The target is the pirin N-terminal domain-containing protein from Thalassolituus.

Target sequence: MALELLAEEQVEISGFGGIRERVLVMDPRQFGHHVREECWPGFGACTYLANAWFLPGGSTGLHSHEQIDIVSVMTRGELHHQGSIGDGEVLQAGQVQLQRSGIKGFRHNEQNPGADYPAMVQIWLLPQSHEGEACYQVIELNPSDLTCVYGGELFAASTRVDVLQLAAGDEWTLDDDALGYVFRGTAISADGQRLQRGDLFRLSGQSLSLMAESGFALVMIREA

Starting minibinder: METNEERYERLAKKFFEKYGVDAEDVQRNSAIDFLFYQALFKFVQNGDTDTEKLFEKLLKIVQ

Backbone model:
């Protein structure tokens, strides 16, 4: 069917601690009646998607997660991770942090000790299994192709998360129903529809063929 | 002087004591934890003084 679009500028800036964010996806399965009217519901196991950035010297504060897997796509700058798993990692743009709560959950604090505004796209996923240990991984993104960051061999699940990066002039075709968020650049579809940084889109029942007009990047969520 | 973080942590503790809410139960649910602390943060950042209204909102979030 048709491509639907939610531009992040339509969502108010919120936040807490040293973080500011535009929350685009809030699913009732996780937030109940507290979902915001302007947010889209989730897709597959995805219940939350936000574009977030840190103020200079800002941090999330130490906090806990249970019964959730978290994918954080670093889009700008660097952050310093403190946590019950993966403590001491430094995350930079071009990397993806994956955290699985497992049975015991995890605690973490993401910190910006610098004067810049590092940013990430954060995605929450309902775990397919509530067994096992908490897991922490950092994945390097392919700078000019698709990288599977969840739902492949690592963190196997029916919901798959990929990051796609394209150079200007590159083409890509998406044949699956999907939820996607553009975090860099601009692309144009075969039908003439433009996708740009800050756009959340969902695709149902049709192919989407894109040509990157600039360096272009998105995260996409698909259900098997 | 008390930072904004210290202030909303103090308010959270006061809430937990007043209503007998287990802080660990809040932390175990990521959505509740997110909503709870976002509400506290907004209250402090806005200089709001209506603690009763804040606590009514927090109670709805944790129930």
């Amino acid at each position: 069917m048709a491509l639907e679009l939610l531009a992040e500028e339509q969502v108010e800036i919120s936040g807490f601690g040293g973080i500011r964010e535009r929350v685009l996806v809030m699913d009732p399965r996780q937030f109940g009646h507290h979902v915001r009217e302007e947010c889209w519901p989730g897709f597959g196991a995805c219940t939350y998607l936000a574009n977030a950035w840190f103020l200079p010297g800002g941090s999330t504060g130490l906090h806990s997660h249970e019964q959730i897997d978290i994918v954080s796509v670093m889009t700008r700058g660097e952050l310093h991770h403190q946590g019950s798993i993966g403590d001491g990692e430094v995350l930079q743009a071009g990397q993806v942090q994956l955290q699985r709560s497992g049975i015991k959950g995890f605690r973490h604090n993401e910190q910006n000790p610098g004067a810049d505004y590092p940013a990430m796209v954060q995605i929450w996923l309902l775990p397919q299994s509530h067994e096992g240990e908490a897991c922490y991984q950092v994945i390097e993104l392919n700078p000019s192709d698709l990288t599977c960051v969840y739902g492949g061999e690592l963190f196997a699940a029916s919901t798959r998360v990929d990051v796609l990066q394209l150079a200007a002039g590159d083409e890509w075709t998406l044949d699956d129903d999907a939820l996607g968020y553009v975090f860099r650049g601009t692309a144009i579809s075969a039908d003439g529809q433009r996708l740009q940084r800050g756009d959340l889109f969902r695709l149902s029942g049709q192919s989407l063929s894109l040509m990157a007009e600039s360096g272009f990047a998105l995260v996409m969520i698909r259900e098997a | 002087m008390e930072t904004n973080e210290e202030r909303y942590e103090r308010l959270a503790k006061k809430f937990f004591e007043k209503y007998g809410v287990d802080a660990e139960d809040v932390q175990r649910n990521s959505a509740i934890d997110f909503l709870f602390y976002q509400a506290l943060f907004k209250f402090v950042q806005n200089g709001d003084t209506d603690t009763e209204k804040l606590f009514e909102k927090l109670l709805k979030i944790v129930q």

All the effects described here were scored at the interface of computationally predicted structures, and none was measured.

## Mutant 1: Ile61

Isoleucine 61, in helix 4 of the binder, was changed to glutamine. The starting design, which served as the first template, could not be placed reliably on the target, so Ile61 had no assignable contacts. The mutant was inferior by the score and was dropped. Its placement was also uncertain, leaving no contacts to explain the result.

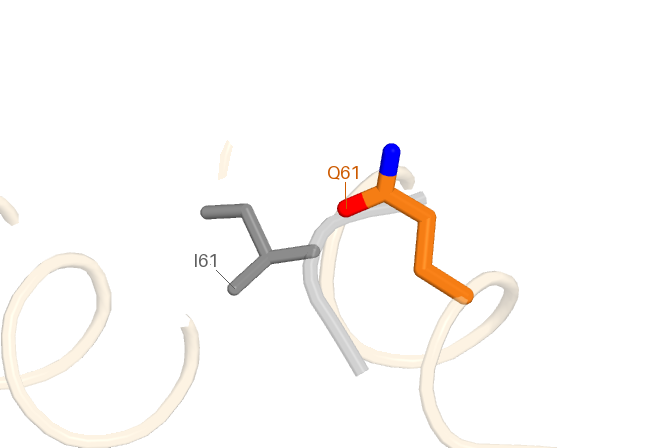
Isoleucine 61 (gray) to glutamine (orange), with the old binder overlaid on the new pose; target residues, blue in close-ups, are too distant to appear here. Each close-up shows one of several predicted models, with close polar atoms joined by dashes; only those that persist from model to model count as bonds in the text.

## Mutant 2: Gln38

Glutamine 38 in helix 3, likewise without assignable contacts, was changed to aspartate. Predicted binding was greatly improved, and this mutant became the template. Asp38 formed a salt bridge with target Arg36, hydrogen-bonded to the backbone of Gly15 and rested against Ser14. The short carboxylate probably anchored the helix, outweighing the nearby negative charge of target Glu12.

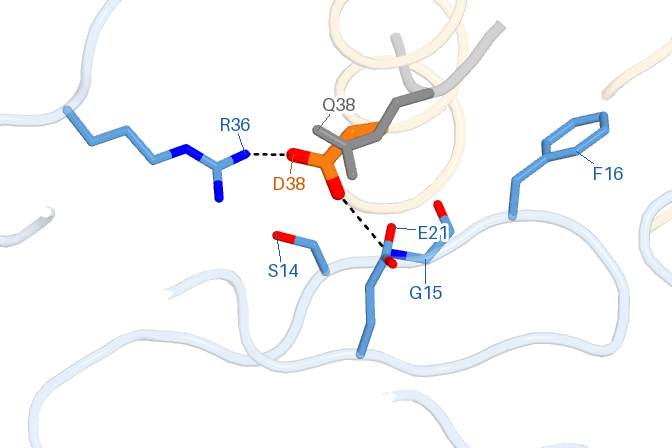
Glutamine 38 to aspartate, with target Ser14, Gly15 and Arg36.

## Mutant 3: Phe41

Phenylalanine 41 in helix 3, whose ring lay against target Ser14, Gly15 and Arg20, was changed to arginine. The mutant was predicted to bind far worse and was discarded. It no longer had a well-defined position on the target. Arginine gave up the aromatic surface and may have brought a positive charge too close to target Arg20.

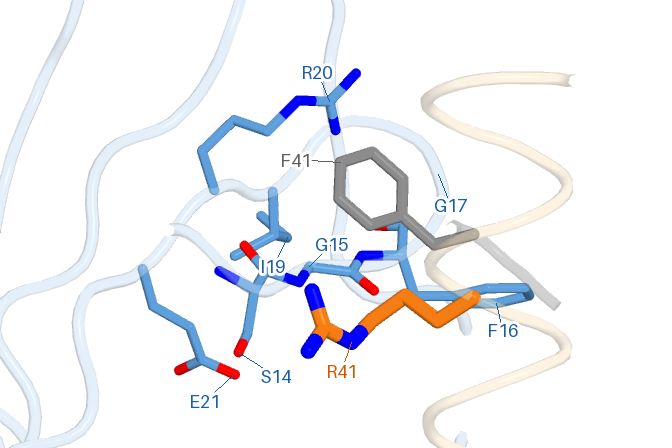
Phenylalanine 41 to arginine, overlaid on the template's pose, with target Ser14, Gly15 and Arg20.

## Mutant 4: Leu35 and Lys42

Helix 3 took two changes, leucine 35 to phenylalanine and lysine 42 to valine. Leu35 had touched target Phe31 and His34, while Lys42 had made a salt bridge with target Glu12 and a hydrogen bond to Ser14. The pair was computed to be highly unfavorable, so the template stayed. No reliable binding mode emerged. Valine could not supply lysine's polar interactions, and the larger ring may have crowded position 35, but neither change was tested alone.

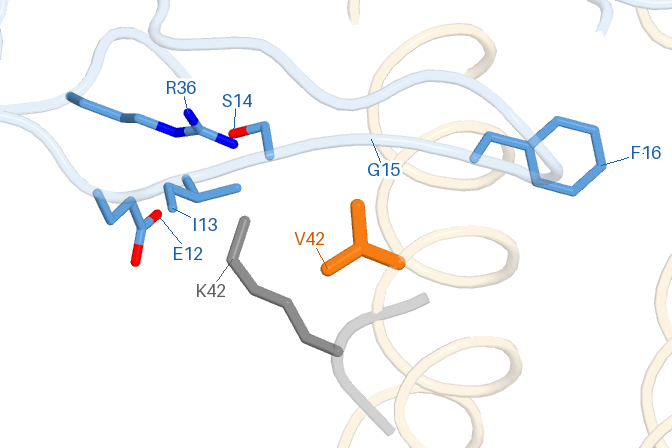
Lysine 42 to valine, overlaid on the template's pose, with target Glu12, Ser14 and Arg36.

## Mutant 5: Glu17 and Asp38

Glutamate 17 to lysine, in helix 1, was combined with aspartate 38 to glutamine. Glu17 had no consistent partner, whereas Asp38 engaged target Arg36 and Gly15. Predicted binding was sharply reduced, and neither change was kept. The binder's placement became uncertain again, as in the starting design, which also carried Gln38. That made the lost aspartate the likelier cause, although Lys17 may have contributed.

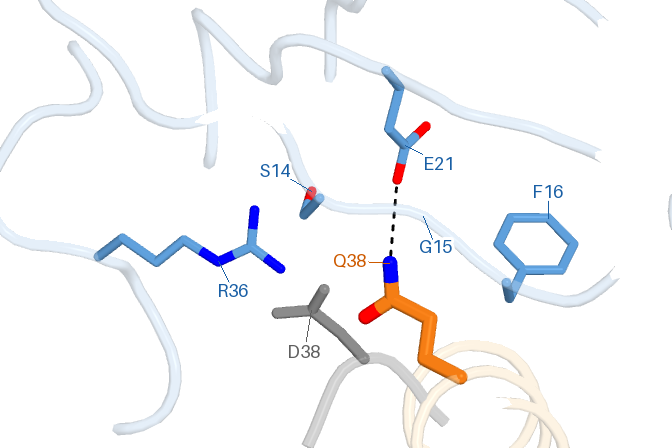
Aspartate 38 to glutamine, with target Ser14, Gly15 and Arg36.

## Mutant 6: Phe34 and Leu35

In helix 3, phenylalanine 34 was changed to aspartate and leucine 35 to proline. Phe34 had nestled among target Ser14, Glu21, Val23, Met26, Arg36 and Tyr48, and Leu35 had met target Phe31 and His34. Far inferior by the score, the mutant was set aside. It could not be placed with confidence. Either change could have been responsible, since aspartate would put a charge in a partly hydrophobic pocket beside target Glu21, and proline tends to disrupt helices.

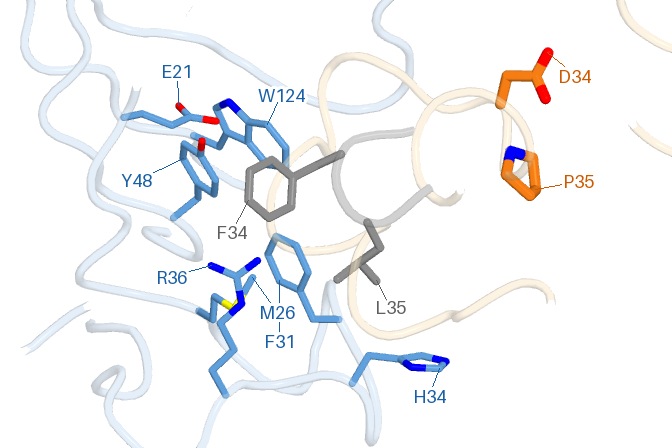
Phenylalanine 34 to aspartate and leucine 35 to proline, overlaid on the template's pose, with target Glu21, Met26, Phe31 and His34.

## Mutant 7: Tyr37 and Lys42

Tyrosine 37 to glutamine came together with lysine 42 to tyrosine, both in helix 3. Tyr37 had leaned on target Phe16, and Lys42 had paired with target Glu12. The combination was predicted to impair binding severely and was not retained. The model gave no trustworthy arrangement of the two chains. Losing the aromatic contact, the salt bridge or both could have accounted for that.

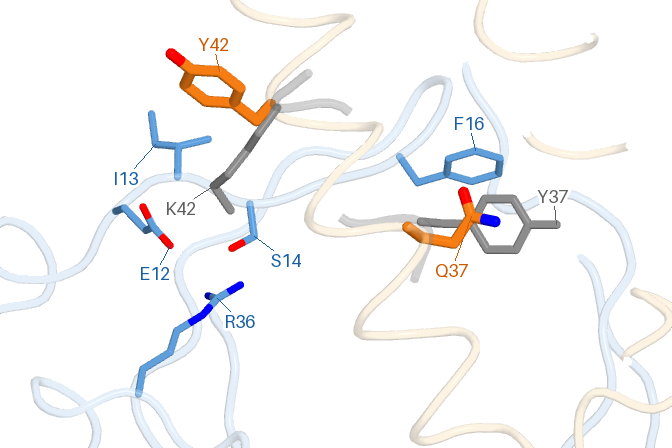
Tyrosine 37 to glutamine and lysine 42 to tyrosine, overlaid on the template's pose, with target Glu12, Ser14 and Phe16.

## Mutant 8: Lys42

Lysine 42, the partner of target Glu12 and Ser14, was changed to tyrosine on its own. This mutant was predicted to bind far worse, and the template stood. Its position on the target was unresolved. Tyr42 was thus enough to cause a large loss, which left the effect of Gln37 in the previous mutant unknown. Both replacements tried at position 42 were uncharged, suggesting that the salt bridge mattered.

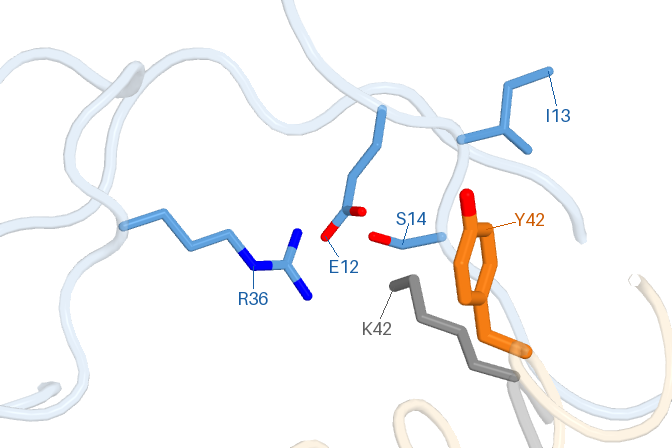
Lysine 42 to tyrosine, overlaid on the template's pose, with target Glu12, Ser14 and Arg36.

## Mutant 9: Phe34

Phenylalanine 34, seated in the pocket around target Val23 and Met26, was changed to isoleucine. The change was computed to be strongly unfavorable and was dropped. No dependable binding mode remained. Hydrophobicity alone was apparently insufficient, perhaps because the shorter, branched side chain could not fill the space occupied by the flat ring.

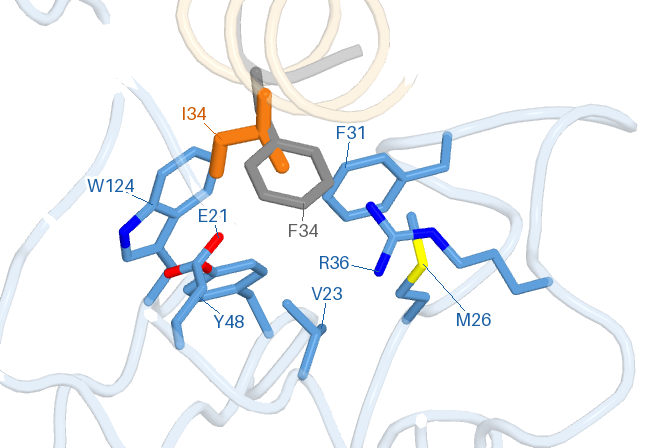
Phenylalanine 34 to isoleucine, with target Glu21, Val23, Met26 and Tyr48.

## Mutant 10: Arg28 and Asp38

Arginine 28 to lysine, in helix 2, accompanied aspartate 38 to glutamine. The old residues had formed salt bridges with target Glu66 and Arg36, respectively. The mutant was far inferior by the score, so both old residues stayed.

Lys28 still touched target Glu66 and made a backbone-to-backbone hydrogen bond with it, while Gln38 hydrogen-bonded to target Ser14, Glu21 and Arg36. Both salt bridges were gone, however. Binder Phe34 also traded target Ser14 and Glu21 for Phe31, and binder Lys42 lost its close fit against target Glu12. Neutral hydrogen bonds seemed a poor substitute for the charge at position 38, though the share due to Lys28 was not isolated.

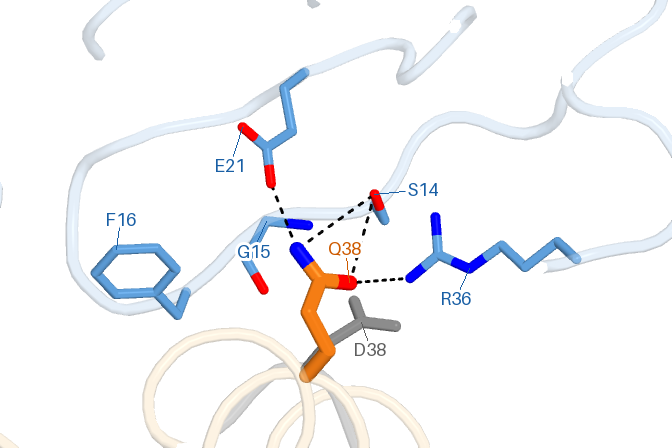
Aspartate 38 to glutamine, with target Ser14, Glu21 and Arg36.

## Mutant 11: Phe41

Phenylalanine 41, which covered target Ser14, Gly15 and Arg20, was changed to tryptophan. Predicted binding was essentially unchanged, and the template kept Phe41. Trp41 lay against target Phe16 instead, and binder Lys42 no longer pressed against target Glu12. The new aromatic contact may have offset those losses. Taken with the arginine mutant, this suggested that position 41 preferred a ring but allowed some latitude in size.

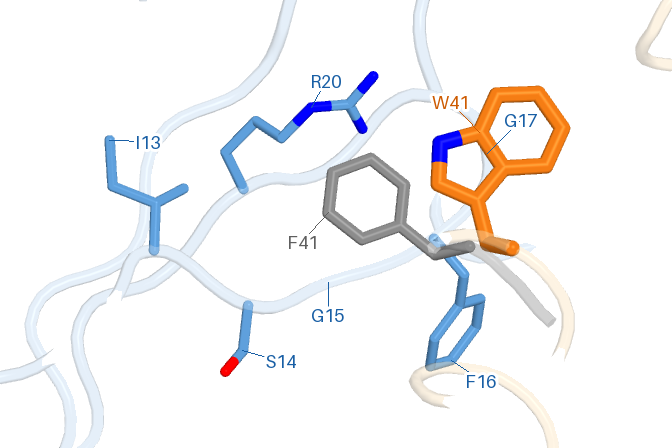
Phenylalanine 41 to tryptophan, with target Ser14, Gly15, Phe16 and Arg20.

## Mutant 12: Phe34

Phenylalanine 34, whose target neighbors included Glu21, Val23, Met26 and Tyr48, was changed to asparagine. This was predicted to impair binding greatly and was not carried forward. Asn34 hydrogen-bonded to target Glu21 and Tyr48, but the ring's nonpolar contacts vanished, as did the hydrogen bond from binder Asp38 to target Gly15. As with aspartate and isoleucine, a likely problem was an underfilled pocket.

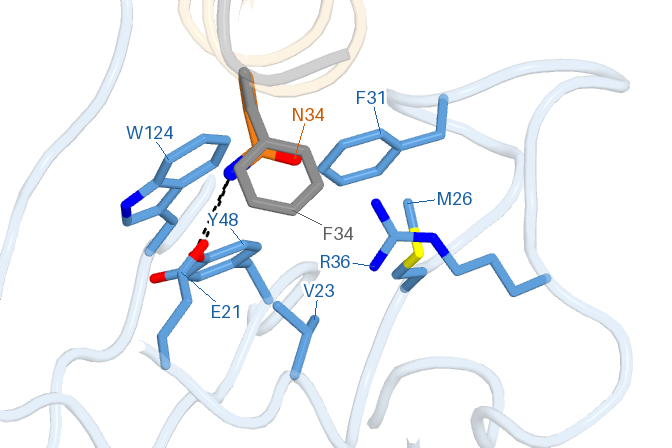
Phenylalanine 34 to asparagine, with target Glu21, Val23, Met26 and Tyr48.

## Mutant 13: Tyr8 and Lys60

Tyrosine 8 in helix 1 and lysine 60 in helix 4 were both changed to glutamate. Tyr8 had only grazed target Gly17, and Lys60 had brushed target His34. The mutant was predicted to bind better and became the template.

The new residues remained peripheral, with Glu8 near target Phe16 and Gly17, and Glu60 near target His33 and His34. Binder Glu5 gained a contact with target Gly17. Helix 1 may have settled closer, or the added negative charge may have helped, but such light contacts did not clearly explain the gain or assign it to either change.

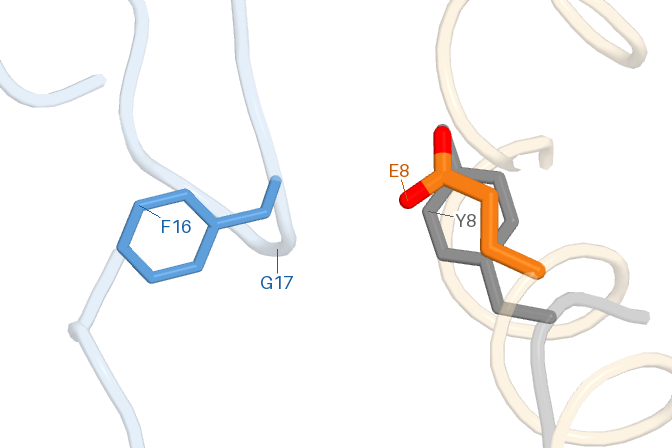
Tyrosine 8 to glutamate, with target Phe16 and Gly17.

## Mutant 14: Ala31 and Ile61

Alanine 31 to isoleucine, in helix 3, was paired with isoleucine 61 to methionine, in helix 4. Ala31 had sat against target Gln30 and Phe31, while Ile61 had just reached target His34. Predicted binding was greatly reduced, and both changes were discarded.

Ile31 kept alanine's partners and added target Trp124, whereas Met61 made no lasting contact. Target Phe31 now met binder Phe34 in place of Leu35, and binder Lys42 lost its close fit against target Glu12. Extra bulk at position 31 may have nudged helix 3 out of place, although a role for Met61 could not be excluded.

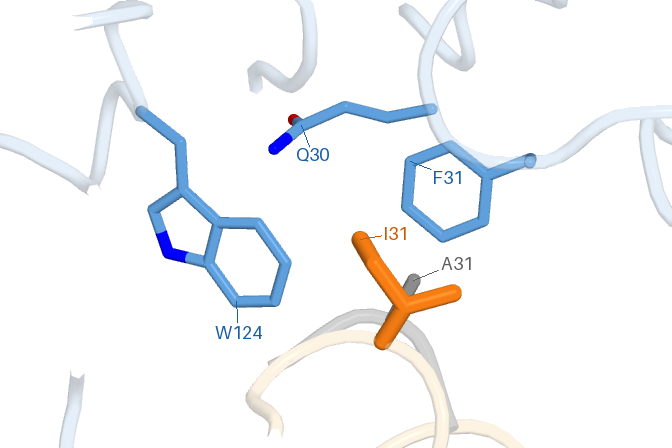
Alanine 31 to isoleucine, with target Gln30, Phe31 and Trp124.

## Mutant 15: Leu40

Leucine 40 in helix 3, which had no consistent contact with the target, was changed to isoleucine. The mutant was superior by the score and took over as the template. Ile40 reached target Phe16, as did binder Glu9 and Phe41, while binder Phe34 lost touch with target Tyr48. Leucine and isoleucine are the same size, so the different branching probably allowed a snugger fit around the target's Phe16 ring.

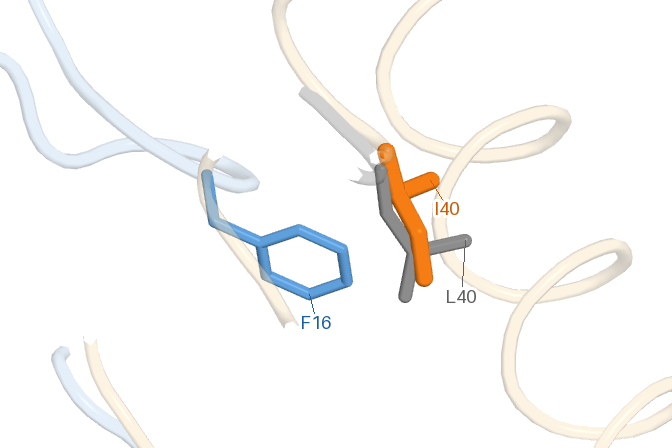
Leucine 40 to isoleucine, with target Phe16.

## Mutant 16: Gln27

Glutamine 27 in helix 2, which rested against target His63, was changed to lysine. The change was computed to be unfavorable, and Gln27 stayed. Lys27 only skimmed target Leu62, His63 and Ser64. The neutral amide presumably fitted the histidine better than a flexible, charged side chain that found no acidic partner.

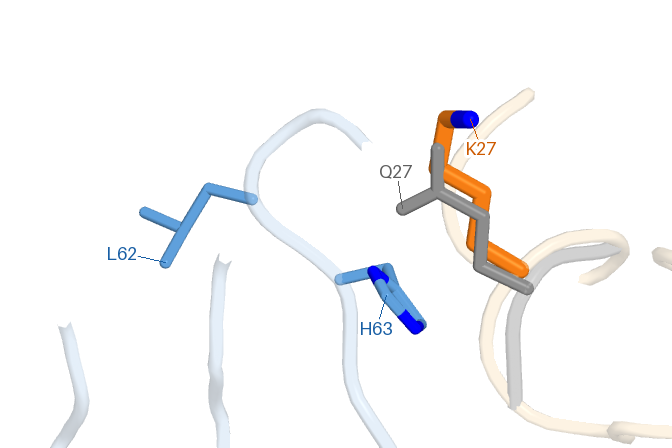
Glutamine 27 to lysine, with target Leu62 and His63.

## Mutant 17: Glu5

Glutamate 5 in helix 1, which touched target Gly17 and formed a salt bridge with Arg20, was changed to proline. Predicted binding stayed about the same, and the template was retained. Pro5 kept the contact with target Gly17 but lacked the salt bridge, which therefore seemed to contribute little. Proline was probably tolerated because it sat near the start of the helix, where its missing amide hydrogen matters less.

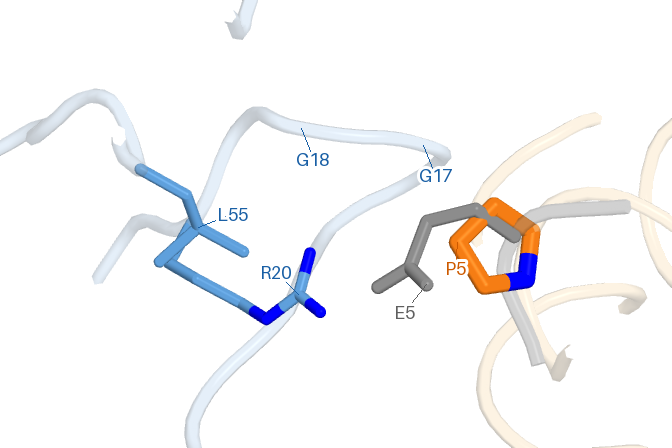
Glutamate 5 to proline, with target Gly17, Gly18, Arg20 and Leu55.

## The best design and its interface

Mutant 15 was the best design overall, with a confidently modeled interface and far better predicted binding than the start. It carried tyrosine 8 to glutamate, glutamine 38 to aspartate, leucine 40 to isoleucine and lysine 60 to glutamate.

Final sequence: METNEEREERLAKKFFEKYGVDAEDVQRNSAIDFLFYDAIFKFVQNGDTDTEKLFEKLLEIVQ

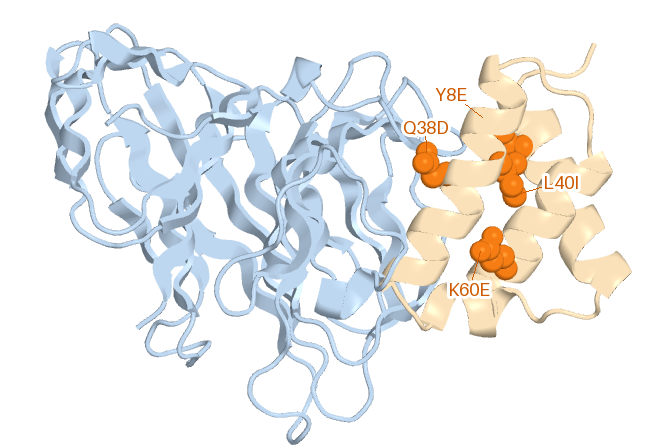
The final complex, with the target in pale blue, the binder in pale orange and the side chains that differ from the start as orange spheres.

Helix 3 carried most of the interface, and there the predictions favored complementary charges alongside well-fitted hydrophobic residues. The preferred charges were aspartate at binder position 38, facing target Arg36 and the Gly15 backbone, and lysine at 42, facing target Glu12. The pocket around target Val23 and Met26 called for phenylalanine at 34. Target Phe16 was best enclosed by isoleucine at 40 and an aromatic ring at 41, together with binder Tyr37.

The flanks added support. Binder Ala31 and Leu35 met target Phe31, binder Ser30 hydrogen-bonded to target His65, and binder Gln27 and Arg28 engaged target His63 and Glu66, respectively. Glutamates at 8 and 60 were favored as a pair, and in the final model Glu8 touched target Phe16 and hydrogen-bonded to the Gly17 backbone.

The predictions argued against smaller or polar residues at 34, removing the charge at 38 or 42, arginine at 41 and lysine at 27. Extra bulk at 31 and phenylalanine or proline at 35 also looked worth avoiding, although that evidence came only from double mutants.